The target was membrane-anchored ubiquitin-fold protein 4 from rice (Oryza sativa subsp. japonica).

Target sequence: MAEKEEGKVAAEGGAEAEADEEVEVKFRLFDGSDIGPLRCNAVATTVAALKDRVVADWPKDKTIVPKTANDVKLISGGKILENDKNIAQCRAPFGDLPSTAITMHVVVQPSSAKSKPDKKTNKLPKTTRCSC

Starting minibinder: SNNLARARMLKNIRRMRRVLRRMRFLLKELIDDPEYREVAELFKLRYDIQKSRLRAAEAGNFPPEVLTQPMVDNAKEMLRLLERMYRKMRARQ

The two are predicted to dock like this:
Amino acid sequence: MAEKEEGKVAAEGGAEAEADEEVEVKFRLFDGSDIGPLRCNAVATTVAALKDRVVADWPKDKTIVPKTANDVKLISGGKILENDKNIAQCRAPFGDLPSTAITMHVVVQPSSAKSKPDKKTNKLPKTTRCSC
Amino acid sequence: SNNLARARMLKNIRRMRRVLRRMRFLLKELIDDPEYREVAELFKLRYDIQKSRLRAAEAGNFPPEVLTQPMVDNAKEMLRLLERMYRKMRARQ
Repeated sequence: MAEKEEGKVAAEGGAEAEADEEVEVKFRLFDGSDIGPLRCNAVATTVAALKDRVVADWPKDKTIVPKTANDVKLISGGKILENDKNIAQCRAPFGDLPSTAITMHVVVQPSSAKSKPDKKTNKLPKTTRCSC
Repeated sequence: SNNLARARMLKNIRRMRRVLRRMRFLLKELIDDPEYREVAELFKLRYDIQKSRLRAAEAGNFPPEVLTQPMVDNAKEMLRLLERMYRKMRARQ
């Protein structure tokens, strides 16, 4: 089996960040610190799930704290990421080559009303991987 | 020693002043563009926090951790993103 058609279909290696595979995501906070990195499946992981994880892992020593995932906005490549997209759909609209290591900038924008009925359903994409 | 920590803080103050001055200009330009208005509004929130930290460092009422090198580096990264947006906005005109 000489080579695949596109010639780069079979990229495999150590971390195995292939086309619809895992990527590492870091969430950069206002002070330059990060939450993560997290290893996430780029197709199975939604922006909504990433926001849930940002809230869950938020460092306790920060003066600004999101109350719910709706307070969190994620920005990558100069675009605000939409909740119903997955990482693969968001990762390089601006840009250059696809990357297996992604930094998303986090902005906390407090919601204006009472808390909504929280349940964001949450289906976190299951598998998990990981944590950090 | 105290001299090194103070010198680092003064350096961070100078760098952050320069970065935030340019960032303020870019944010004002981008917020008038329908394509970039929403993201510029979000970065303005972070800019306001960074500016508040710069003012605290200038006043001398807080320890050196109020304005650290990682905070300056993060602002520079934000500036690079805003510069890219600005260039794309201008190329569209």

All structures and changes in binding described here were predicted by computation, and none was confirmed by measurement.

The first mutant combined R46L in helix 2 with K88R in helix 3, and it was predicted to strengthen binding. The binder's Arg46 had hydrogen-bonded to the target's His105 and to the backbone of Arg28 and Val106, while resting against Phe30. Leucine gave all that up for a nonpolar contact with target Val107. Position 88 lay against target Phe94 with either side chain. Burying leucine in this greasy area may cost less than burying a charge, although the two replacements were not separated. Both were kept, and this mutant became the incumbent, the design to beat.

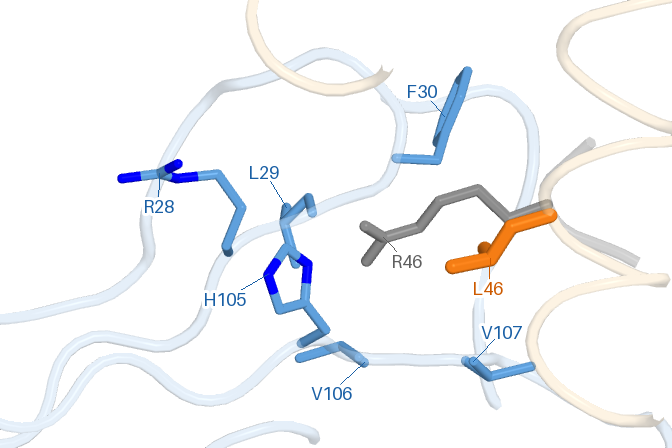
R46L, with the old side chain in gray, the new one in orange, and target residues including Phe30, His105 and Val107 in blue. Only one of the repeated predictions is pictured each time, with dashes for its possible hydrogen bonds; some don't hold up in repeat predictions, and the text doesn't count them.

Next came E77Q with R88Y, both in helix 3, and predicted affinity was far lower than the incumbent's. The binder's Glu77 had formed a salt bridge with target Arg28, which glutamine reduced to a hydrogen bond. Tyr88 found no steady partner, whereas arginine had leaned on target Phe94. The salt bridge from binder Arg84 to target Asp96 also disappeared, so several losses along one helix could have shared the blame.

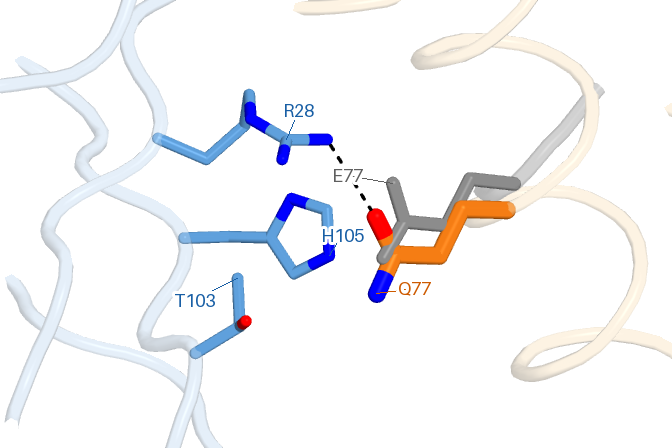
E77Q beside the target's Arg28, Thr103 and His105.

Pairing L42V in helix 2 with L81D in helix 3 was disfavored by the calculation. Valine reached the same target residues as leucine had: Lys73, Ile75, Ile80 and Val107. Aspartate exchanged a contact with target Gly77 for a hydrogen bond to His105. Elsewhere, binder Leu45 came away from target Val107. Looser nonpolar packing was a possible cause, but this pair alone could not show which replacement was responsible.

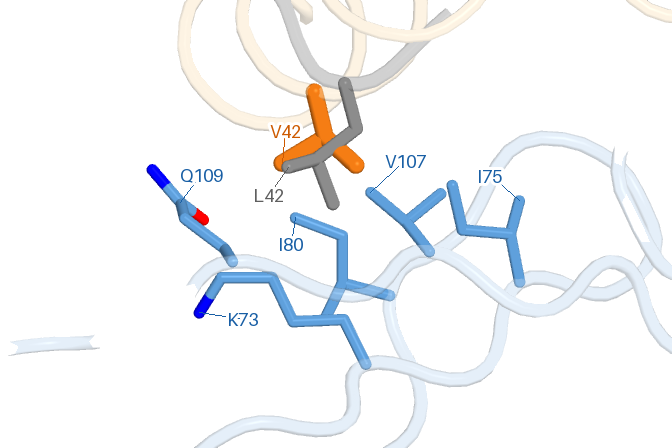
L42V among the target's Lys73, Ile75, Ile80, Val107 and Gln109.

The single replacement F43Y, in helix 2, was predicted to be neutral. The ring stayed against target Ile75, and tyrosine added a hydrogen bond to target His105. Meanwhile, binder Asn74 lost its hydrogen bond to the target's Phe30 backbone, and binder Arg84 lost its salt bridge. The gains and losses may have cancelled, and the incumbent kept phenylalanine.

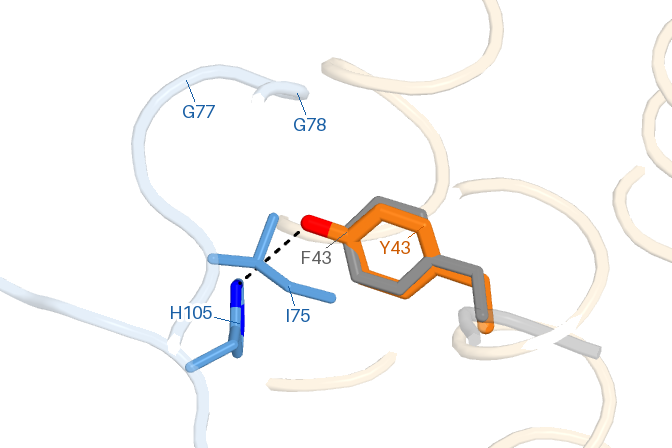
F43Y with target residues Ile75, Gly77, Gly78 and His105.

With L81Q, predicted affinity was essentially unchanged. Where leucine had simply touched target Gly77, glutamine hydrogen-bonded to the target's His105 and Gly78 backbone. One turn along the helix, however, binder Glu77 lost its salt bridge to target Arg28. The new polar contacts seemed to come at the expense of an existing one, and the replacement was not kept.

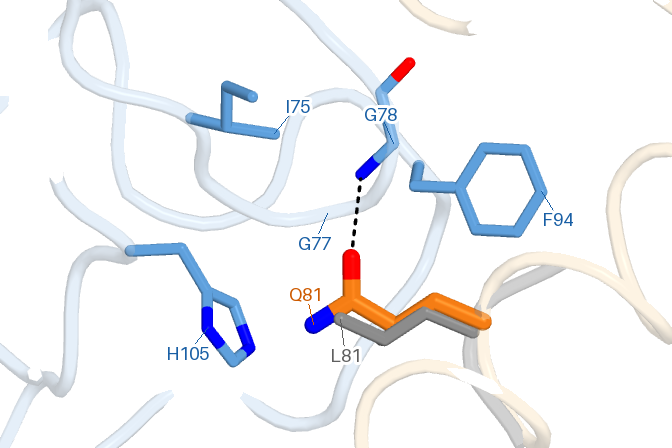
L81Q near the target's Gly77, Gly78 and His105.

M71F, in helix 3, was predicted to be tolerated, with no real gain. Phenylalanine lay against target Asp31 just as methionine had. The aromatic ring picked up no additional partner on this target loop, which may be why so little changed. Methionine stayed.

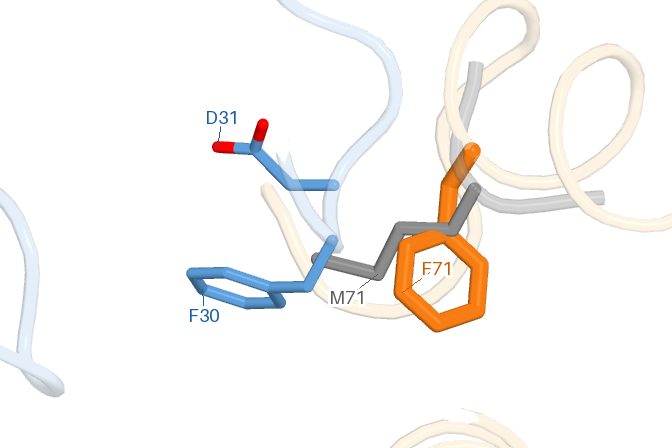
M71F next to the target's Phe30 and Asp31.

R88G was predicted to weaken binding. Removing the binder's side chain removed its contact with target Phe94, and a new salt bridge between binder Asp32 and target Lys126 evidently did not compensate. Arginine has a long stem and a flat tip that can lie along an aromatic ring. Glycine offers neither, and it also tends to destabilize helices.

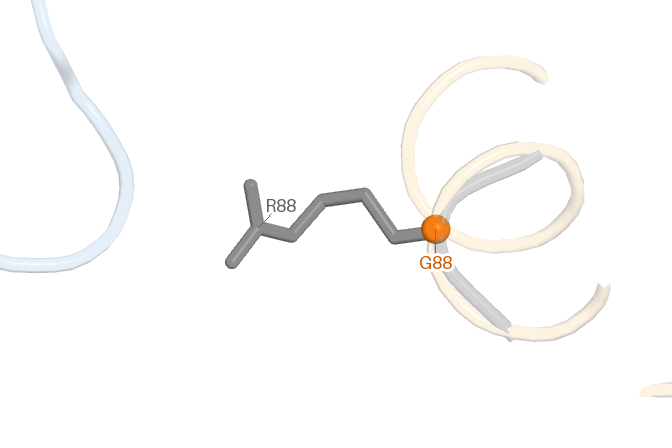
R88G, with the old binder laid onto the new pose and no target residue near enough to draw.

The calculation disfavored the helix 2 pair L46Y and R53Q. Tyrosine at position 46 met target Phe30 instead of Val107, while glutamine at 53 lost arginine's glancing contact with Phe30. The binder's Val39 and Leu42 also let go of target Ile75 and Val107, respectively. The bulkier ring may have disturbed how the helix sat on the target's strands, though its effect was not isolated.

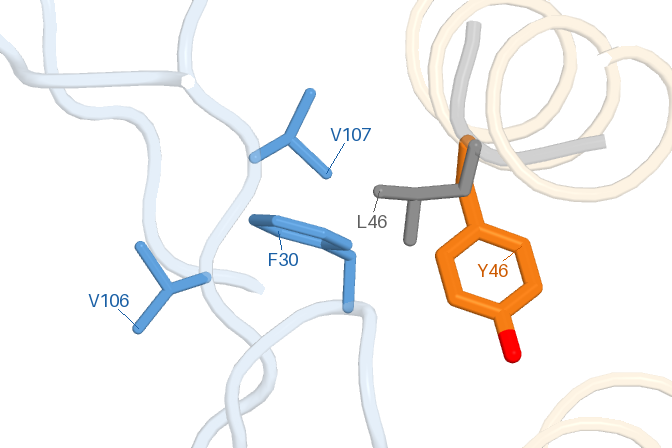
L46Y with the target's Phe30, Val106 and Val107.

R84N, in helix 3, was predicted to be deleterious. The binder's Arg84 had done two jobs, lying against target Phe94 and forming a salt bridge with target Asp96. Asparagine, short and uncharged, made no steady contact at all, and binder Glu77 lost its salt bridge too. Reach and positive charge both plausibly mattered beside this target loop.

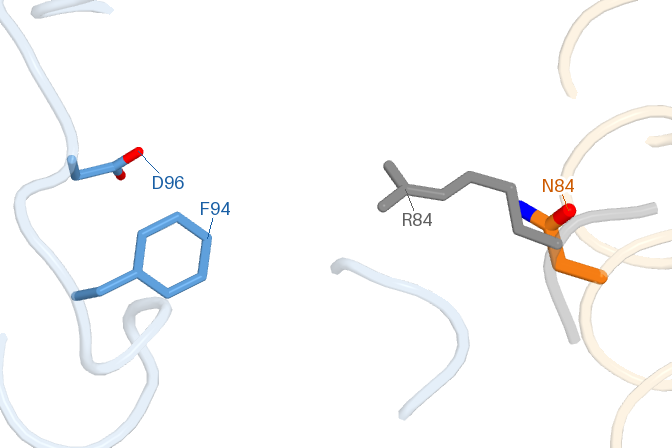
R84N and the target's Phe94 and Asp96.

A mutant carrying Y36G, L42Y, R53M and R84F was predicted to be severely damaging. The binder could not be placed reliably on the target, so there were no new contacts to interpret. In the incumbent, Tyr36 and Arg53 had only grazed the target, whereas Leu42 had nestled among its Lys73, Ile75, Ile80 and Val107, and Arg84 had held its Phe94 and Asp96. Crowding at 42 and loss of charge at 84 were reasonable suspects, but no more than that.

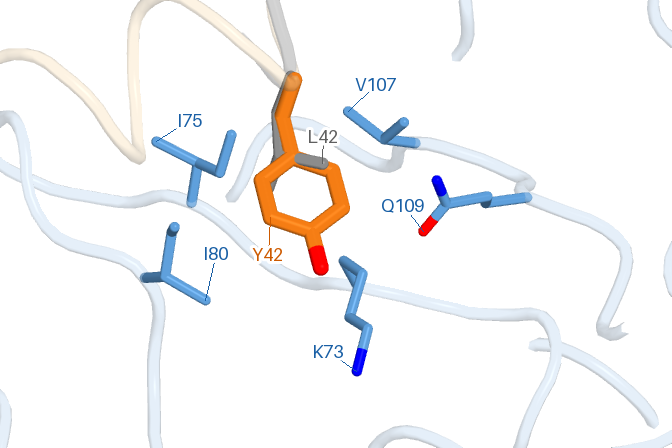
L42Y, with the old binder laid onto the new pose, near target Lys73, Ile75, Ile80 and Val107.

L81D on its own was predicted to be slightly advantageous, and it joined the incumbent. Aspartate traded leucine's contact with target Gly77 for a hydrogen bond to target His105, while binder Phe43 and Leu46 gained contacts with target His105 and Phe30, respectively. Glutamine had reached the same histidine without benefit, so the difference may have been that aspartate left the binder's Glu77 salt bridge intact. The result also pointed to L42V as the costly member of the earlier pair.

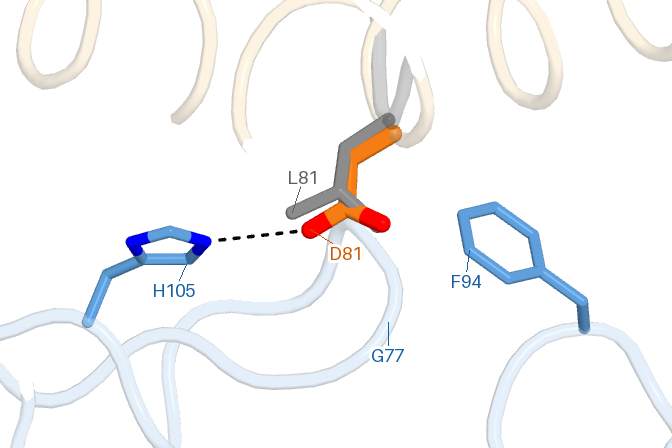
L81D alongside the target's Gly77, Phe94 and His105.

Against this new incumbent, E38V, F43H, L46Y and R84Y together gave a much lower predicted affinity. The binder shifted on the target. Its Val38 only brushed target Ile80, and its His43 kept target Ile75 but lost His105. Tyrosine at 46 again touched target Phe30 without Val107, and tyrosine at 84 retained target Phe94 but could not replace the salt bridge to Asp96. With both helices altered, no single replacement could be blamed.

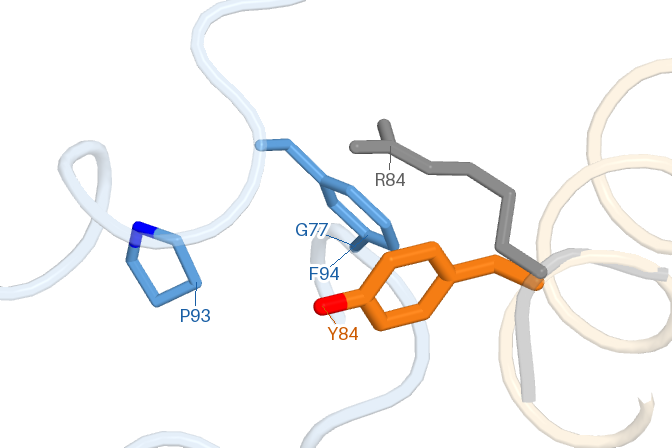
R84Y, with the old binder laid onto the new pose, beside target Gly77, Pro93 and Phe94.

D32Q, in helix 1, was predicted to leave binding about the same. Neither aspartate nor glutamine at this binder position made steady contact with the target. A few contacts appeared elsewhere, including one between binder Leu42 and target Gln109, but the incumbent stood.

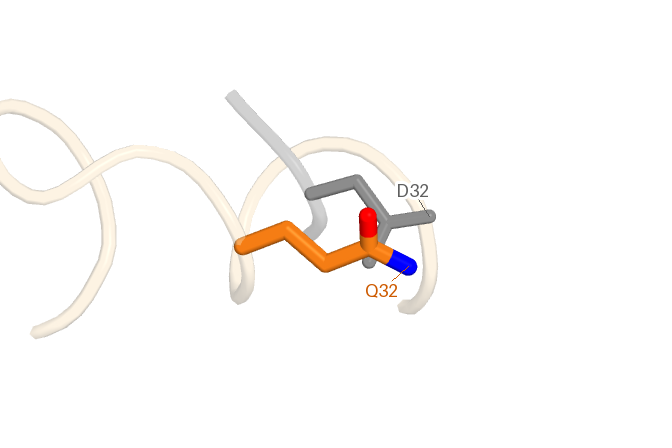
D32Q, with no target residue close enough to be shown.

Combining E38I in helix 2 with M71K in helix 3 was predicted to weaken binding greatly. Isoleucine preserved the contact with target Ile80, but lysine scarcely reached target Asp31, despite their opposite charges. Farther along helix 3, the binder's Arg84, Met85 and Arg88 all lost target Phe94. That suggested a change in how the helix was seated, although the local contacts did not reveal which replacement caused it.

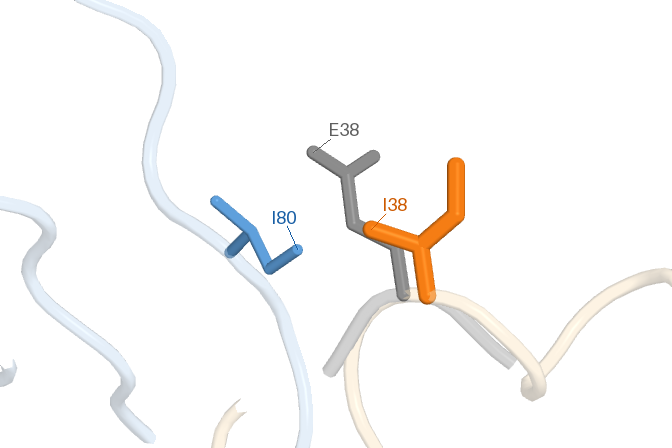
E38I near target Ile80, with the old binder laid onto the new pose.

For P70A, in helix 3, predicted affinity was lower. Proline and alanine both just skimmed the target's Asp31 and Gly32. Elsewhere, binder Arg88 lost target Phe94, while binder Glu38 and Glu41 gained salt bridges to target Arg129. The contacts at position 70 did not explain the outcome, and proline's effect on backbone shape was only a possibility.

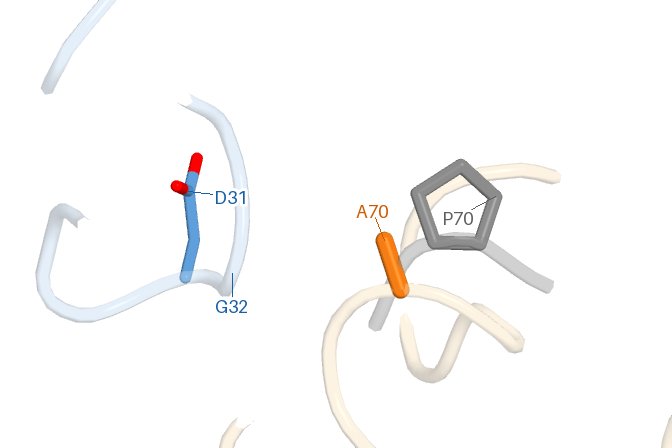
P70A next to the target's Asp31 and Gly32.

M71H was disfavored by the calculation. Histidine maintained methionine's contact with target Asp31, but binder Met85 and Arg88 lost target Phe94, and Arg88 came near the like-charged target Lys79. Since phenylalanine had been tolerated at 71, polarity seemed a likelier problem than the presence of a ring.

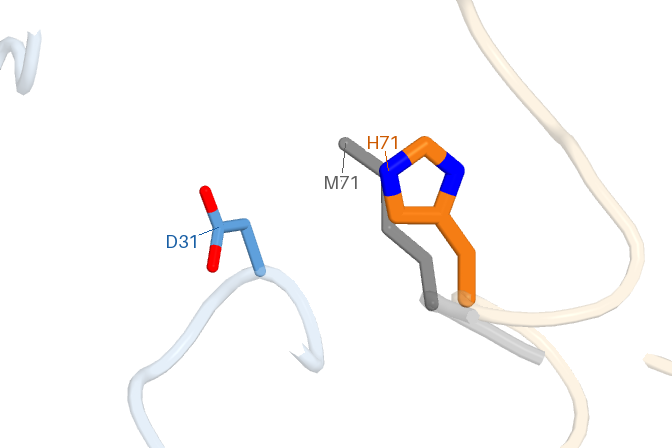
M71H with the target's Asp31.

The combination of D32Q, L42V, L45I and Q50W was predicted to be slightly beneficial, and all four entered the incumbent. Gln32 still had no steady partner. In helix 2, Val42 kept leucine's target neighbors, Ile45 touched target Gln109 as well as Val107, and Trp50 hydrogen-bonded to the target's Phe30 backbone, where glutamine had made no steady contact. Binder Arg53 and Met71 also settled against Phe30, although contacts such as binder Val39 with target Ile75 were lost. Closer engagement of the Phe30 loop may have offset a cost from valine, but the credit could not be assigned to one replacement.

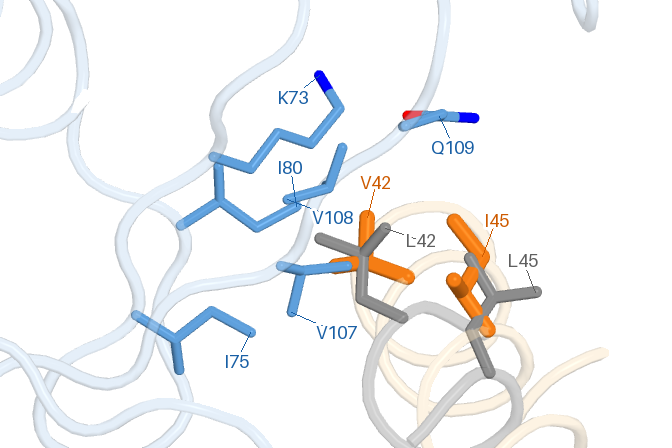
L42V and L45I among the target's Lys73, Ile75, Ile80, Val107, Val108 and Gln109.

That mutant was the best overall, carrying D32Q, L42V, L45I, R46L, Q50W, L81D and K88R. Its interface was modelled with confidence, and its predicted affinity was far higher than the starting design's.

Final minibinder: SNNLARARMLKNIRRMRRVLRRMRFLLKELIQDPEYREVAEVFKILYDIWKSRLRAAEAGNFPPEVLTQPMVDNAKEMLRDLERMYRRMRARQ

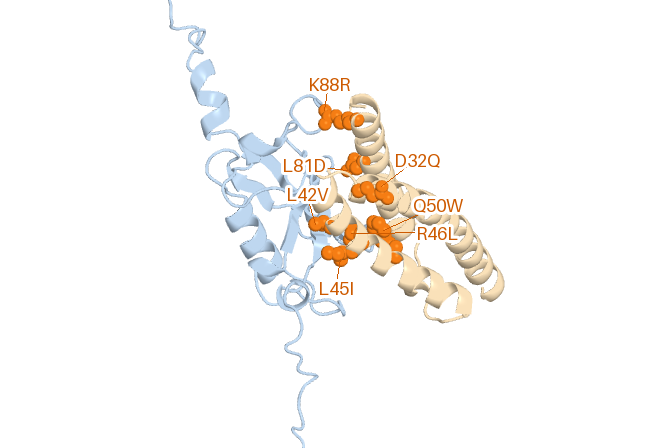
The whole final complex, with the target in pale blue, the binder in pale orange, and side chains that differ from the start as orange spheres.

Taken together, the predictions favored a largely nonpolar face on helix 2. Binder positions 39, 42, 43, 45 and 46 covered the target's Ile75, Ile80 and Val107, using aliphatic side chains and an aromatic ring at 43. Leucine at 46 belonged to the clearest gain, and valine at 42 was accepted only with other helix 2 changes. The target loop around Phe30 and Asp31 was engaged by binder Ile49, Trp50, Arg53 and Asn74, with proline preferred at 70 and a nonpolar side chain at 71.

Along the rest of helix 3, the calculation favored charged residues: glutamate at 77 for target Arg28, and long arginines at 84 and 88 near target Phe94, although of those two only Arg84 still touched it in the final model. Aspartate at 81 was slightly preferred, hydrogen-bonding first to target His105 and finally to the Gly78 backbone.

The predictions argued against short side chains at 84 or 88, alanine at 70 and histidine at 71. With less certainty, because they came only in combinations, tyrosine at 42 or 46, lysine at 71 and loss of the charge at 77 were also disfavored. An extra hydrogen bond was no guarantee of better predicted binding, especially when an existing salt bridge was lost along the way.